The target is a FkbM methyltransferase domain-containing protein from Candidatus Aramenus sulfurataquae. The site spans two of its helices, several strands and the surrounding loops, and mixes hydrophobic patches with charged side chains.

Target sequence: MKDREVVDVGANIGDSPIYFAIRGAKKVLAFEPLPSVYQVALENVKLNNLENVITLINAGVGSKDGVIKVPSTIDLDKSGVFHVTGEGDVEVPVYSLKRIREMVKDTYLLKMDCEGCEADVILNSEEMDFEKIIFEHHASLTHVPYKRLTRKLEEEGYACDKPWQILVDPNRVGVITCEKRR

Starting 68-residue minibinder: FAEQFVEVLRMLAARGIKIPEERIERMIPMFVRIELLENPSLTEEDMQRMVDEAKAAAKKFEEEMKKQ

Folding the sequences together gives this model.
Amino acid sequence: MKDREVVDVGANIGDSPIYFAIRGAKKVLAFEPLPSVYQVALENVKLNNLENVITLINAGVGSKDGVIKVPSTIDLDKSGVFHVTGEGDVEVPVYSLKRIREMVKDTYLLKMDCEGCEADVILNSEEMDFEKIIFEHHASLTHVPYKRLTRKLEEEGYACDKPWQILVDPNRVGVITCEKRR
Amino acid sequence: FAEQFVEVLRMLAARGIKIPEERIERMIPMFVRIELLENPSLTEEDMQRMVDEAKAAAKKFEEEMKKQ
């Protein structure tokens, strides 16, 4: 991703946006819906002087623009497994993939690790139109088999790998990489 | 890879707050696959080695943080 732009869905505490930045990304547009987690990520970015590369937005991502209710605080030990259900005491915006694509100049890499939003985005968005897509599928949460997601992307011209994971069954949760066919 | 992974851990720890161990373990498979996406010539053996090195580096990093 050297000198390329990255869209990072599910920034969590800032780990992946920071990784993209040190790998040479020109711009990282990152989304984290949970306000307390977003604030941790924002502080991590500021403390490391990465604000001119990383733009963090306290928002969810989906197939359509909207709003969703989320809890204002959560236990940070559980931030990586928290599934946004639309329950909570604050509202945050939801950005459509279409709106997000208008916010970047280079549709190089889309990363999605958002504990379920990947299925909605992939199945219900207009054409993805990123050069590369990496996402973690969550079939146990979404009840959507990963093959449904990869078939949809293959119909849009991507070549996808099988899910990969080191801690759990990759058919239940796993990382999938897809590249636009030449 | 392992050096860049530990650099991320240090940057996340800049606040002086411990990073949850479970978060560190979840970072590894995603970061390894990001590297494969950028270098498609990586083999399964390469990726397993990257995982092993990152786990060892993370364990060493966590031990260093406990001594501070």

The structures and binding changes here all come from a computational model's assessment of predicted interfaces, not from measurement. Each round mutates the best design so far and is compared with it.

Round 1 puts alanine in place of the binder's Val51. It seems from the prediction that this variant binds about as strongly as the starting design, which is kept. Valine, in the third helix, rests on the target's Trp164 and Ile166. Alanine reaches only Ile166, but binder Met47 picks up the tryptophan, which may compensate.

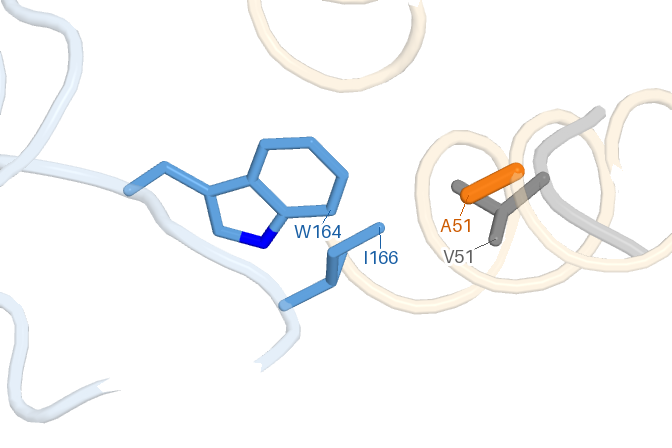
Alanine in place of Val51 near target Trp164 and Ile166, with the old side chain gray, the new one orange and target residues blue. These views use one predicted model apiece and draw its polar contacts as dashes; some don't hold up in repeat predictions, and the text doesn't count them.

In round 2, with aspartate in place of Glu38, the modelled binder appears to bind less tightly, so glutamate stays. From the second helix, it makes a salt bridge to the target's Lys132 and hydrogen bonds to Tyr108 and the Met1 backbone. Aspartate keeps that backbone bond but loses Lys132 and Tyr108, pairing with target Arg23 instead. The charge is unchanged, so reach is probably what matters.

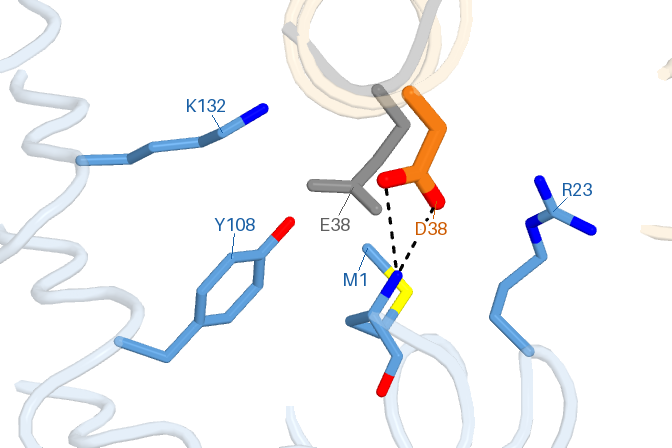
Aspartate in place of Glu38, with target Met1, Arg23, Tyr108 and Lys132.

Round 3 tries threonine in place of Pro20, which presumably makes the binder superior in predicted binding, and this becomes the best design so far. The loop proline lies against target Asp77, whereas threonine has no consistent partner in this model. Earlier in the loop, however, binder Ala13 and Ala14 gain backbone hydrogen bonds to target Asn44. My guess is that removing the rigid proline lets the loop settle differently.

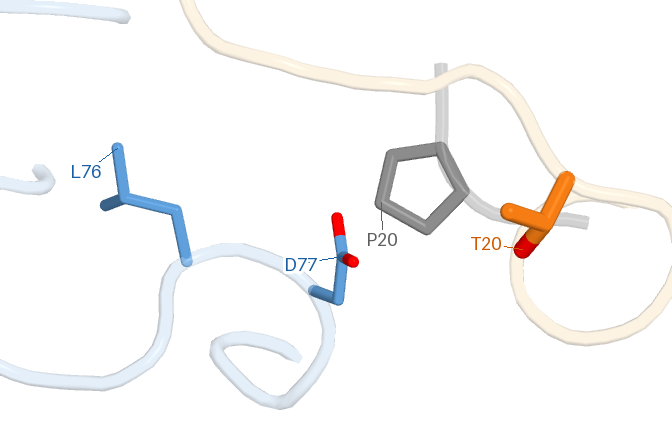
Threonine in place of Pro20, with target Leu76 and Asp77.

Once round 4 introduces alanine in place of Met11, the predicted interaction is essentially unaltered, and the mutation is not carried forward. This loop methionine covers the target's Ile18, Ile22 and Asn48. Alanine retains Ile18 and the backbone hydrogen bond to Asn48, suggesting that the long side chain is dispensable.

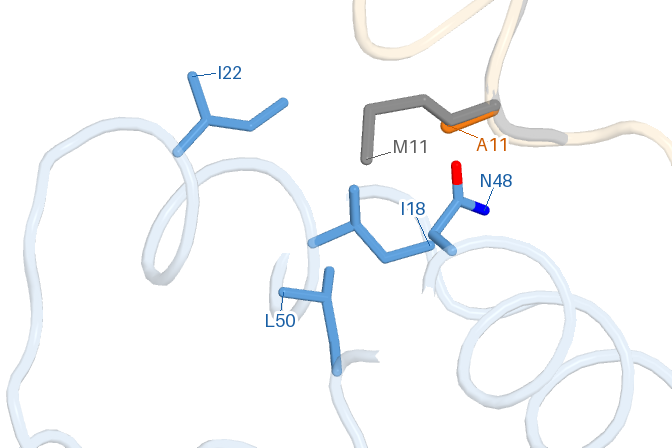
Alanine in place of Met11, with target Ile18, Ile22, Asn48 and Leu50.

Round 5 has methionine in place of Ile34, and the variant seems to bind less strongly in the model, so it is dropped. Both side chains extend from the second helix to the target's Tyr19 and Phe20, and the only loss is between binder Phe31 and target Ser16. The contacts explain little, though a stiffer, branched side chain may fit these rings better.

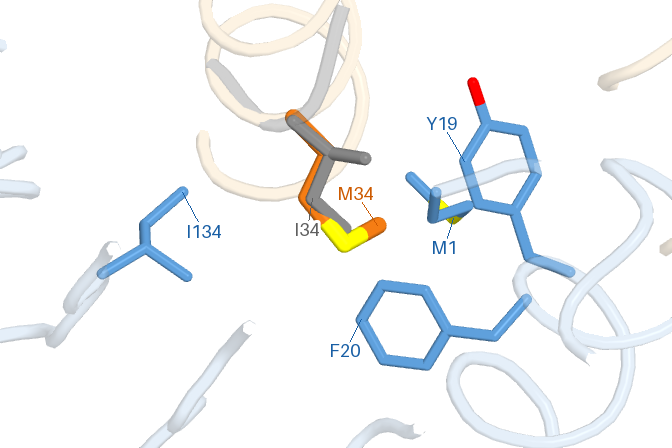
Methionine in place of Ile34, with target Met1, Tyr19, Phe20 and Ile134.

With methionine in place of Leu12 in round 6, the binder is expected to bind less tightly, and leucine is retained. Leucine sits against the target's Ile13, Asp15 and Asn44. Methionine loses Asn44, and the backbone hydrogen bonds from binder Ala13 to target Asn44 and from binder Arg15 to target Glu43 go too. Leucine's shape probably helps seat the whole loop.

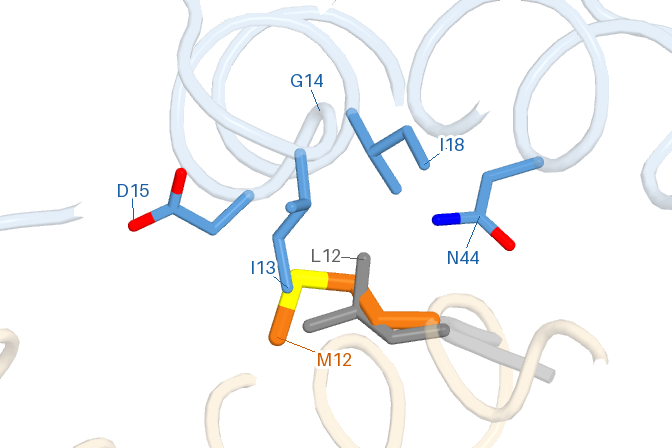
Methionine in place of Leu12, with target Ile13, Gly14, Asp15, Ile18 and Asn44.

In round 7, glutamate in place of Ala14 is predicted to make the binder inferior, and it is set aside. Alanine nestles against target Glu43 while its backbone bonds to Asn44. Glutamate merely grazes target Leu47, and the neighboring backbone bonds from binder Ala13 and Arg15 disappear. It seems to disturb the loop without offering anything back, and an acid may be unwelcome near Glu43.

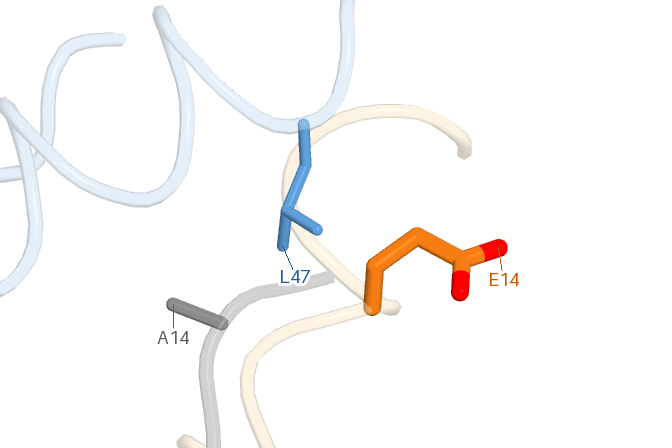
Glutamate in place of Ala14 near target Leu47, with the old binder superimposed on the new pose.

When round 8 brings in glutamine in place of Arg26, the computed interaction holds about steady, and the design keeps arginine. In the model of the best design so far, this second-helix residue only leans on target Val81, and glutamine brushes Gly80 and Val81. Arginine's salt bridges to target Glu115 and Glu136 in the starting model are already absent, so they may not be dependable.

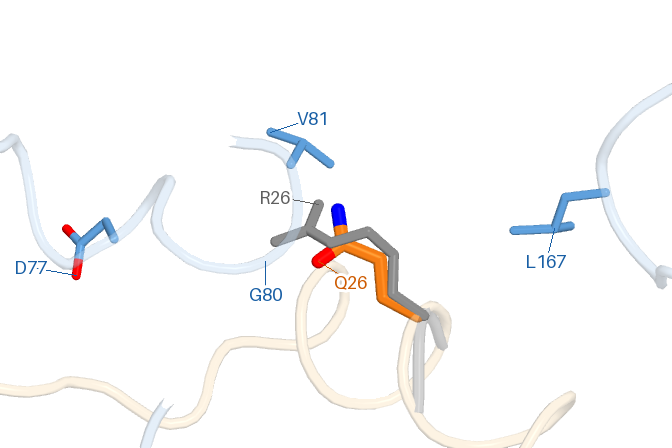
Glutamine in place of Arg26, with target Asp77, Gly80, Val81 and Leu167.

Round 9 combines tyrosine in place of Phe1 with histidine in place of the binder's Arg23. This variant is predicted to bind far less strongly, and neither mutation is kept. Either ring at position 1 only skims target Tyr19. Arginine, in the second helix, lies on target Ile13 and hydrogen bonds to Ser79 and the Leu76 backbone. Histidine keeps only Ser79 of these and touches Asp77, while the binder's loop loses bonds to target Glu43 and Asn44. I suspect the shorter, mostly neutral histidine, but the two mutations cannot be separated.

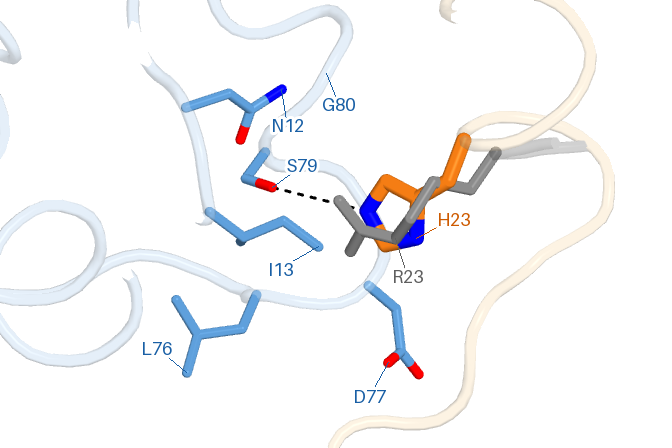
Histidine in place of binder Arg23, with target Asn12, Ile13, Leu76, Asp77, Ser79 and Gly80.

With leucine in place of Pro29 in round 10, the modelled binder appears to bind about as tightly, so proline remains. It sits in the second helix against the target's Trp164, Gln165 and Ile166. Leucine keeps the two hydrophobic partners, which suggests that this patch needs a nonpolar neighbor more than it needs proline's ring.

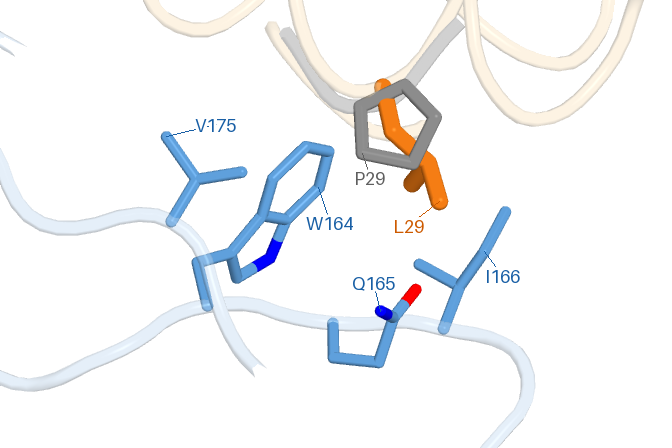
Leucine in place of Pro29, with target Trp164, Gln165, Ile166 and Val175.

In round 11, methionine in place of Phe31 presumably leaves the binder on par in predicted binding, and it is not adopted. From the second helix, phenylalanine covers the target's Asp15, Ser16 and Tyr19. Methionine gives up only Ser16, so hydrophobic bulk is apparently enough here without aromaticity.

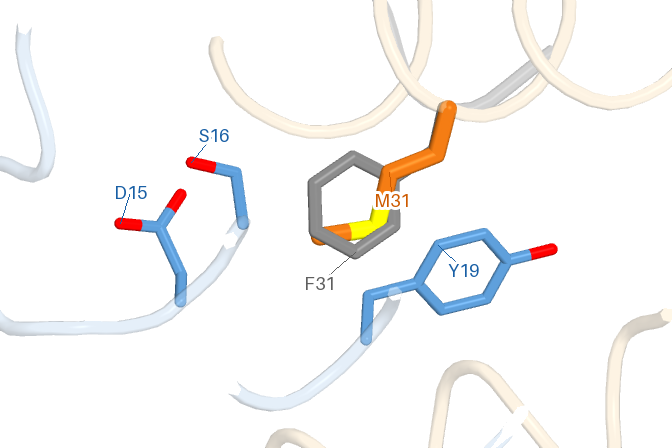
Methionine in place of Phe31, with target Asp15, Ser16 and Tyr19.

Once round 12 introduces alanine in place of Gly16 and threonine in place of Ile17, the predicted interaction weakens, and both are discarded. Glycine has only a glancing contact with target Leu76, and alanine has no lasting one. Isoleucine fits among the target's Ile13, Val40 and Leu76, while the smaller, polar threonine just grazes Val40. The bonds from binder Ala13 and Ala14 to target Asn44 also vanish. Lost hydrophobic packing, lost glycine flexibility or both could be responsible.

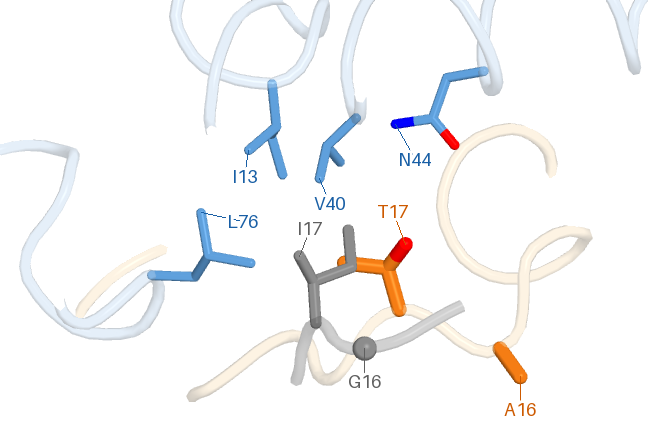
Threonine in place of Ile17 and alanine in place of Gly16, with target Ile13, Val40, Asn44 and Leu76.

Round 13 puts aspartate in place of Glu35, and the variant seems to bind less strongly in the prediction, so glutamate stays. Both acids, from the second helix, hydrogen bond to target Tyr19 and form a salt bridge with target Arg23. Only glutamate also lies against the tyrosine, so its extra methylene may supply useful packing. Aspartate is also generally less comfortable in a helix.

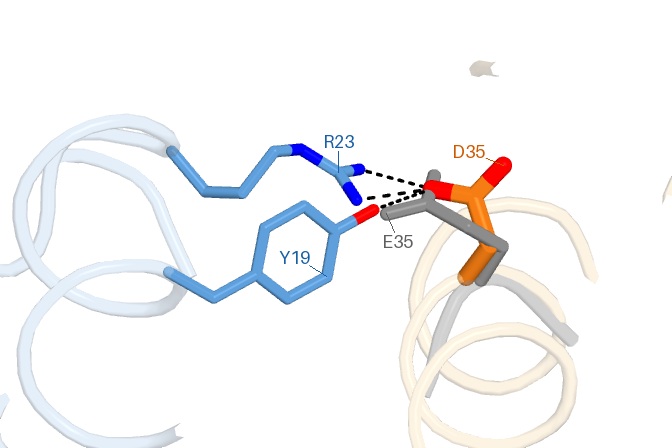
Aspartate in place of Glu35, with target Tyr19 and Arg23.

With phenylalanine in place of both Gln4 and the binder's Arg23 in round 14, the binder is expected to bind less tightly, and the pair is dropped. In the first helix, the new ring rests on the target's Ile22 and Arg23, which glutamine hardly reached. At binder position 23, phenylalanine keeps target Ile13 but cannot make arginine's hydrogen bonds to Leu76 and Ser79. That loss may outweigh the added packing, though neither mutation is tested alone.

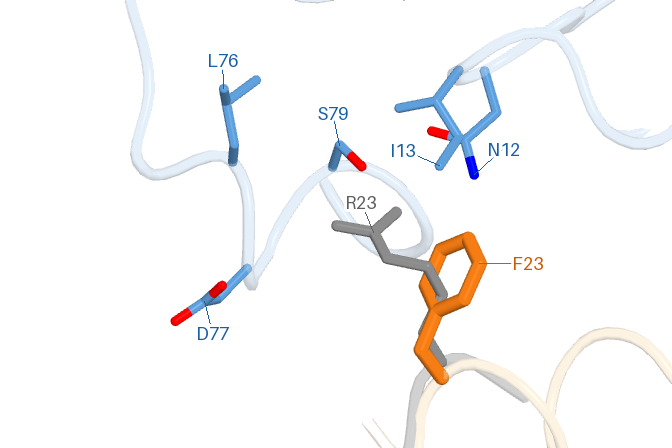
Phenylalanine in place of binder Arg23, with target Asn12, Ile13, Leu76, Asp77 and Ser79.

In round 15, lysine in place of Ala14 leaves the binder roughly level in computed binding, and alanine is kept. Like glutamate earlier, lysine gives up alanine's contacts with target Glu43 and Asn44 and costs the neighboring backbone bonds. However, it lies along target Leu47 and Asn48 and hydrogen bonds to the latter. Those replacements may be why one long side chain is tolerated and the other is not.

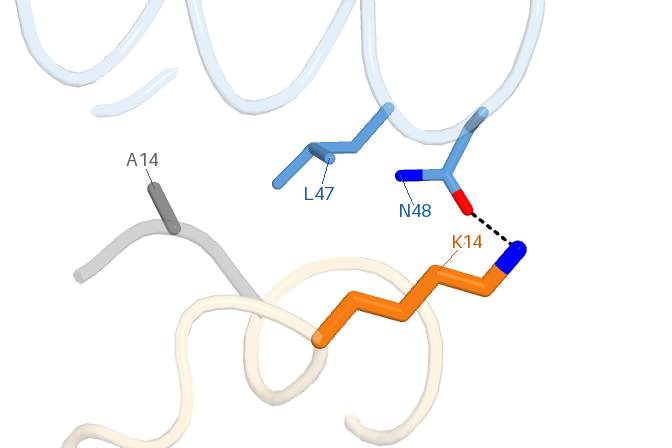
Lysine in place of Ala14 near target Leu47 and Asn48, with the old binder superimposed on the new pose.

When round 16 introduces valine in place of Met30 and aspartate in place of Leu37, the modelled interaction weakens, so neither goes forward. Both positions face the target's strands from the second helix. Methionine reaches the target's Lys111, Asp113, Ile134 and Val175, a surface that the shorter valine scarcely touches. Leucine covers target Lys132, Ile134, Thr177 and Glu179. Aspartate keeps the backbone bond to Lys132 but packs only against Thr177, and brings a negative charge near target Asp161. Lost packing and repulsion could both contribute.

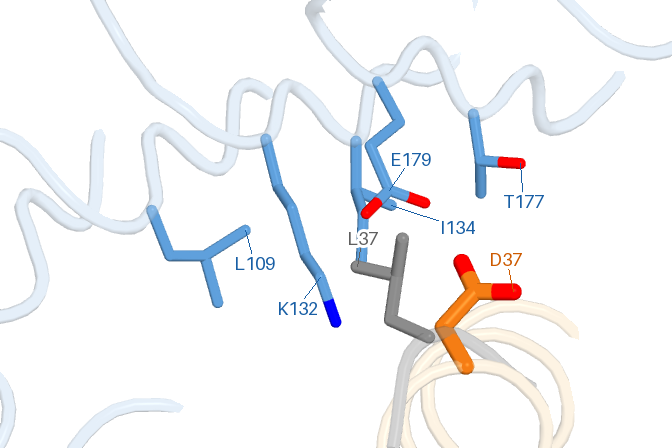
Aspartate in place of Leu37, with target Leu109, Lys132, Ile134, Thr177 and Glu179.

Round 17 pairs lysine in place of the binder's Arg23 with isoleucine in place of Pro29. It seems from the prediction that this variant binds more strongly, and it becomes the best design so far. Lysine exchanges arginine's contacts for a hydrogen bond to target Asn12 and a salt bridge to Asp15. Isoleucine keeps target Trp164 and Ile166 and trades Gln165 for the hydrophobic Val175. Both changes make chemical sense, and the earlier neutral result with leucine at 29 does not tell us which deserves the credit.

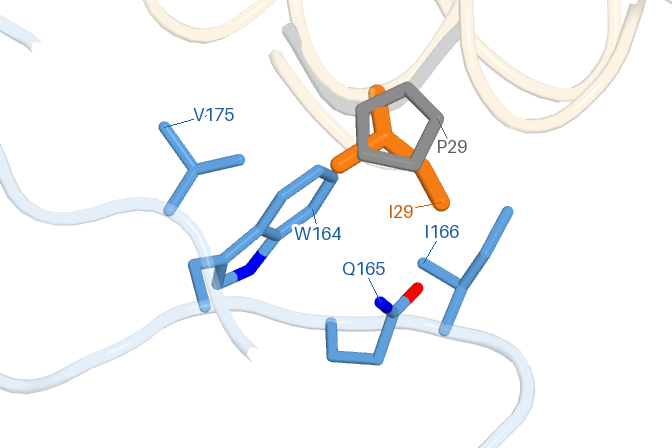
Isoleucine in place of Pro29, with target Trp164, Gln165, Ile166 and Val175.

With alanine in place of Met11 and glutamine in place of Met47 in round 18, the modelled binder appears to bind about as tightly, and both methionines stay. Alanine again holds on to target Ile18 and the backbone bond to Asn48 while losing Ile22. In the third helix, glutamine only brushes target Trp164, where methionine rested against it. Neither methionine looks essential.

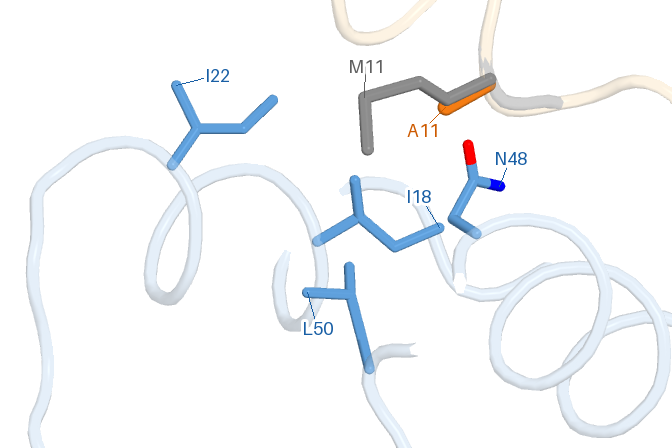
Alanine in place of Met11, with target Ile18, Ile22, Asn48 and Leu50.

The best design overall is the one from round 17, carrying threonine in place of Pro20, lysine in place of Arg23 and isoleucine in place of Pro29. It is predicted to bind far better than the starting design, and its interface is modelled with confidence.

Final sequence: FAEQFVEVLRMLAARGIKITEEKIERMIIMFVRIELLENPSLTEEDMQRMVDEAKAAAKKFEEEMKKQ

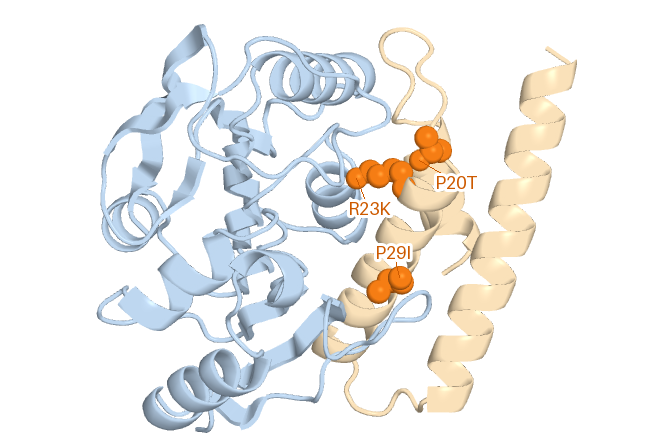
The whole final complex, with the target pale blue, the binder pale orange and side chains that differ from the start as orange spheres.

For this target, the predictions favor an interface carried by the binder's second helix and the loop before it. On the helix, they favor isoleucine at 34 against target Tyr19 and Phe20, and full-length glutamates at 35 (for target Tyr19 and Arg23) and 38 (for target Tyr108 and Lys132). With the caution due to paired mutations, they also favor large hydrophobic residues at 30 and 37 over the target's strands, lysine at 23 toward target Asp15, and a nonpolar residue at 29 beside target Trp164.

In the loop, the predictions favor leucine at 12, glycine and isoleucine together at 16 and 17, threonine over proline at 20, and a backbone able to hydrogen bond to target Asn44. Binder positions 11, 26, 31, 47 and 51 tolerate the substitutions tried. The changes they disfavor are shortening the two glutamates, methionine at 12 or 34, glutamate at 14 and, more tentatively, an acid at 37 or a ring at 23.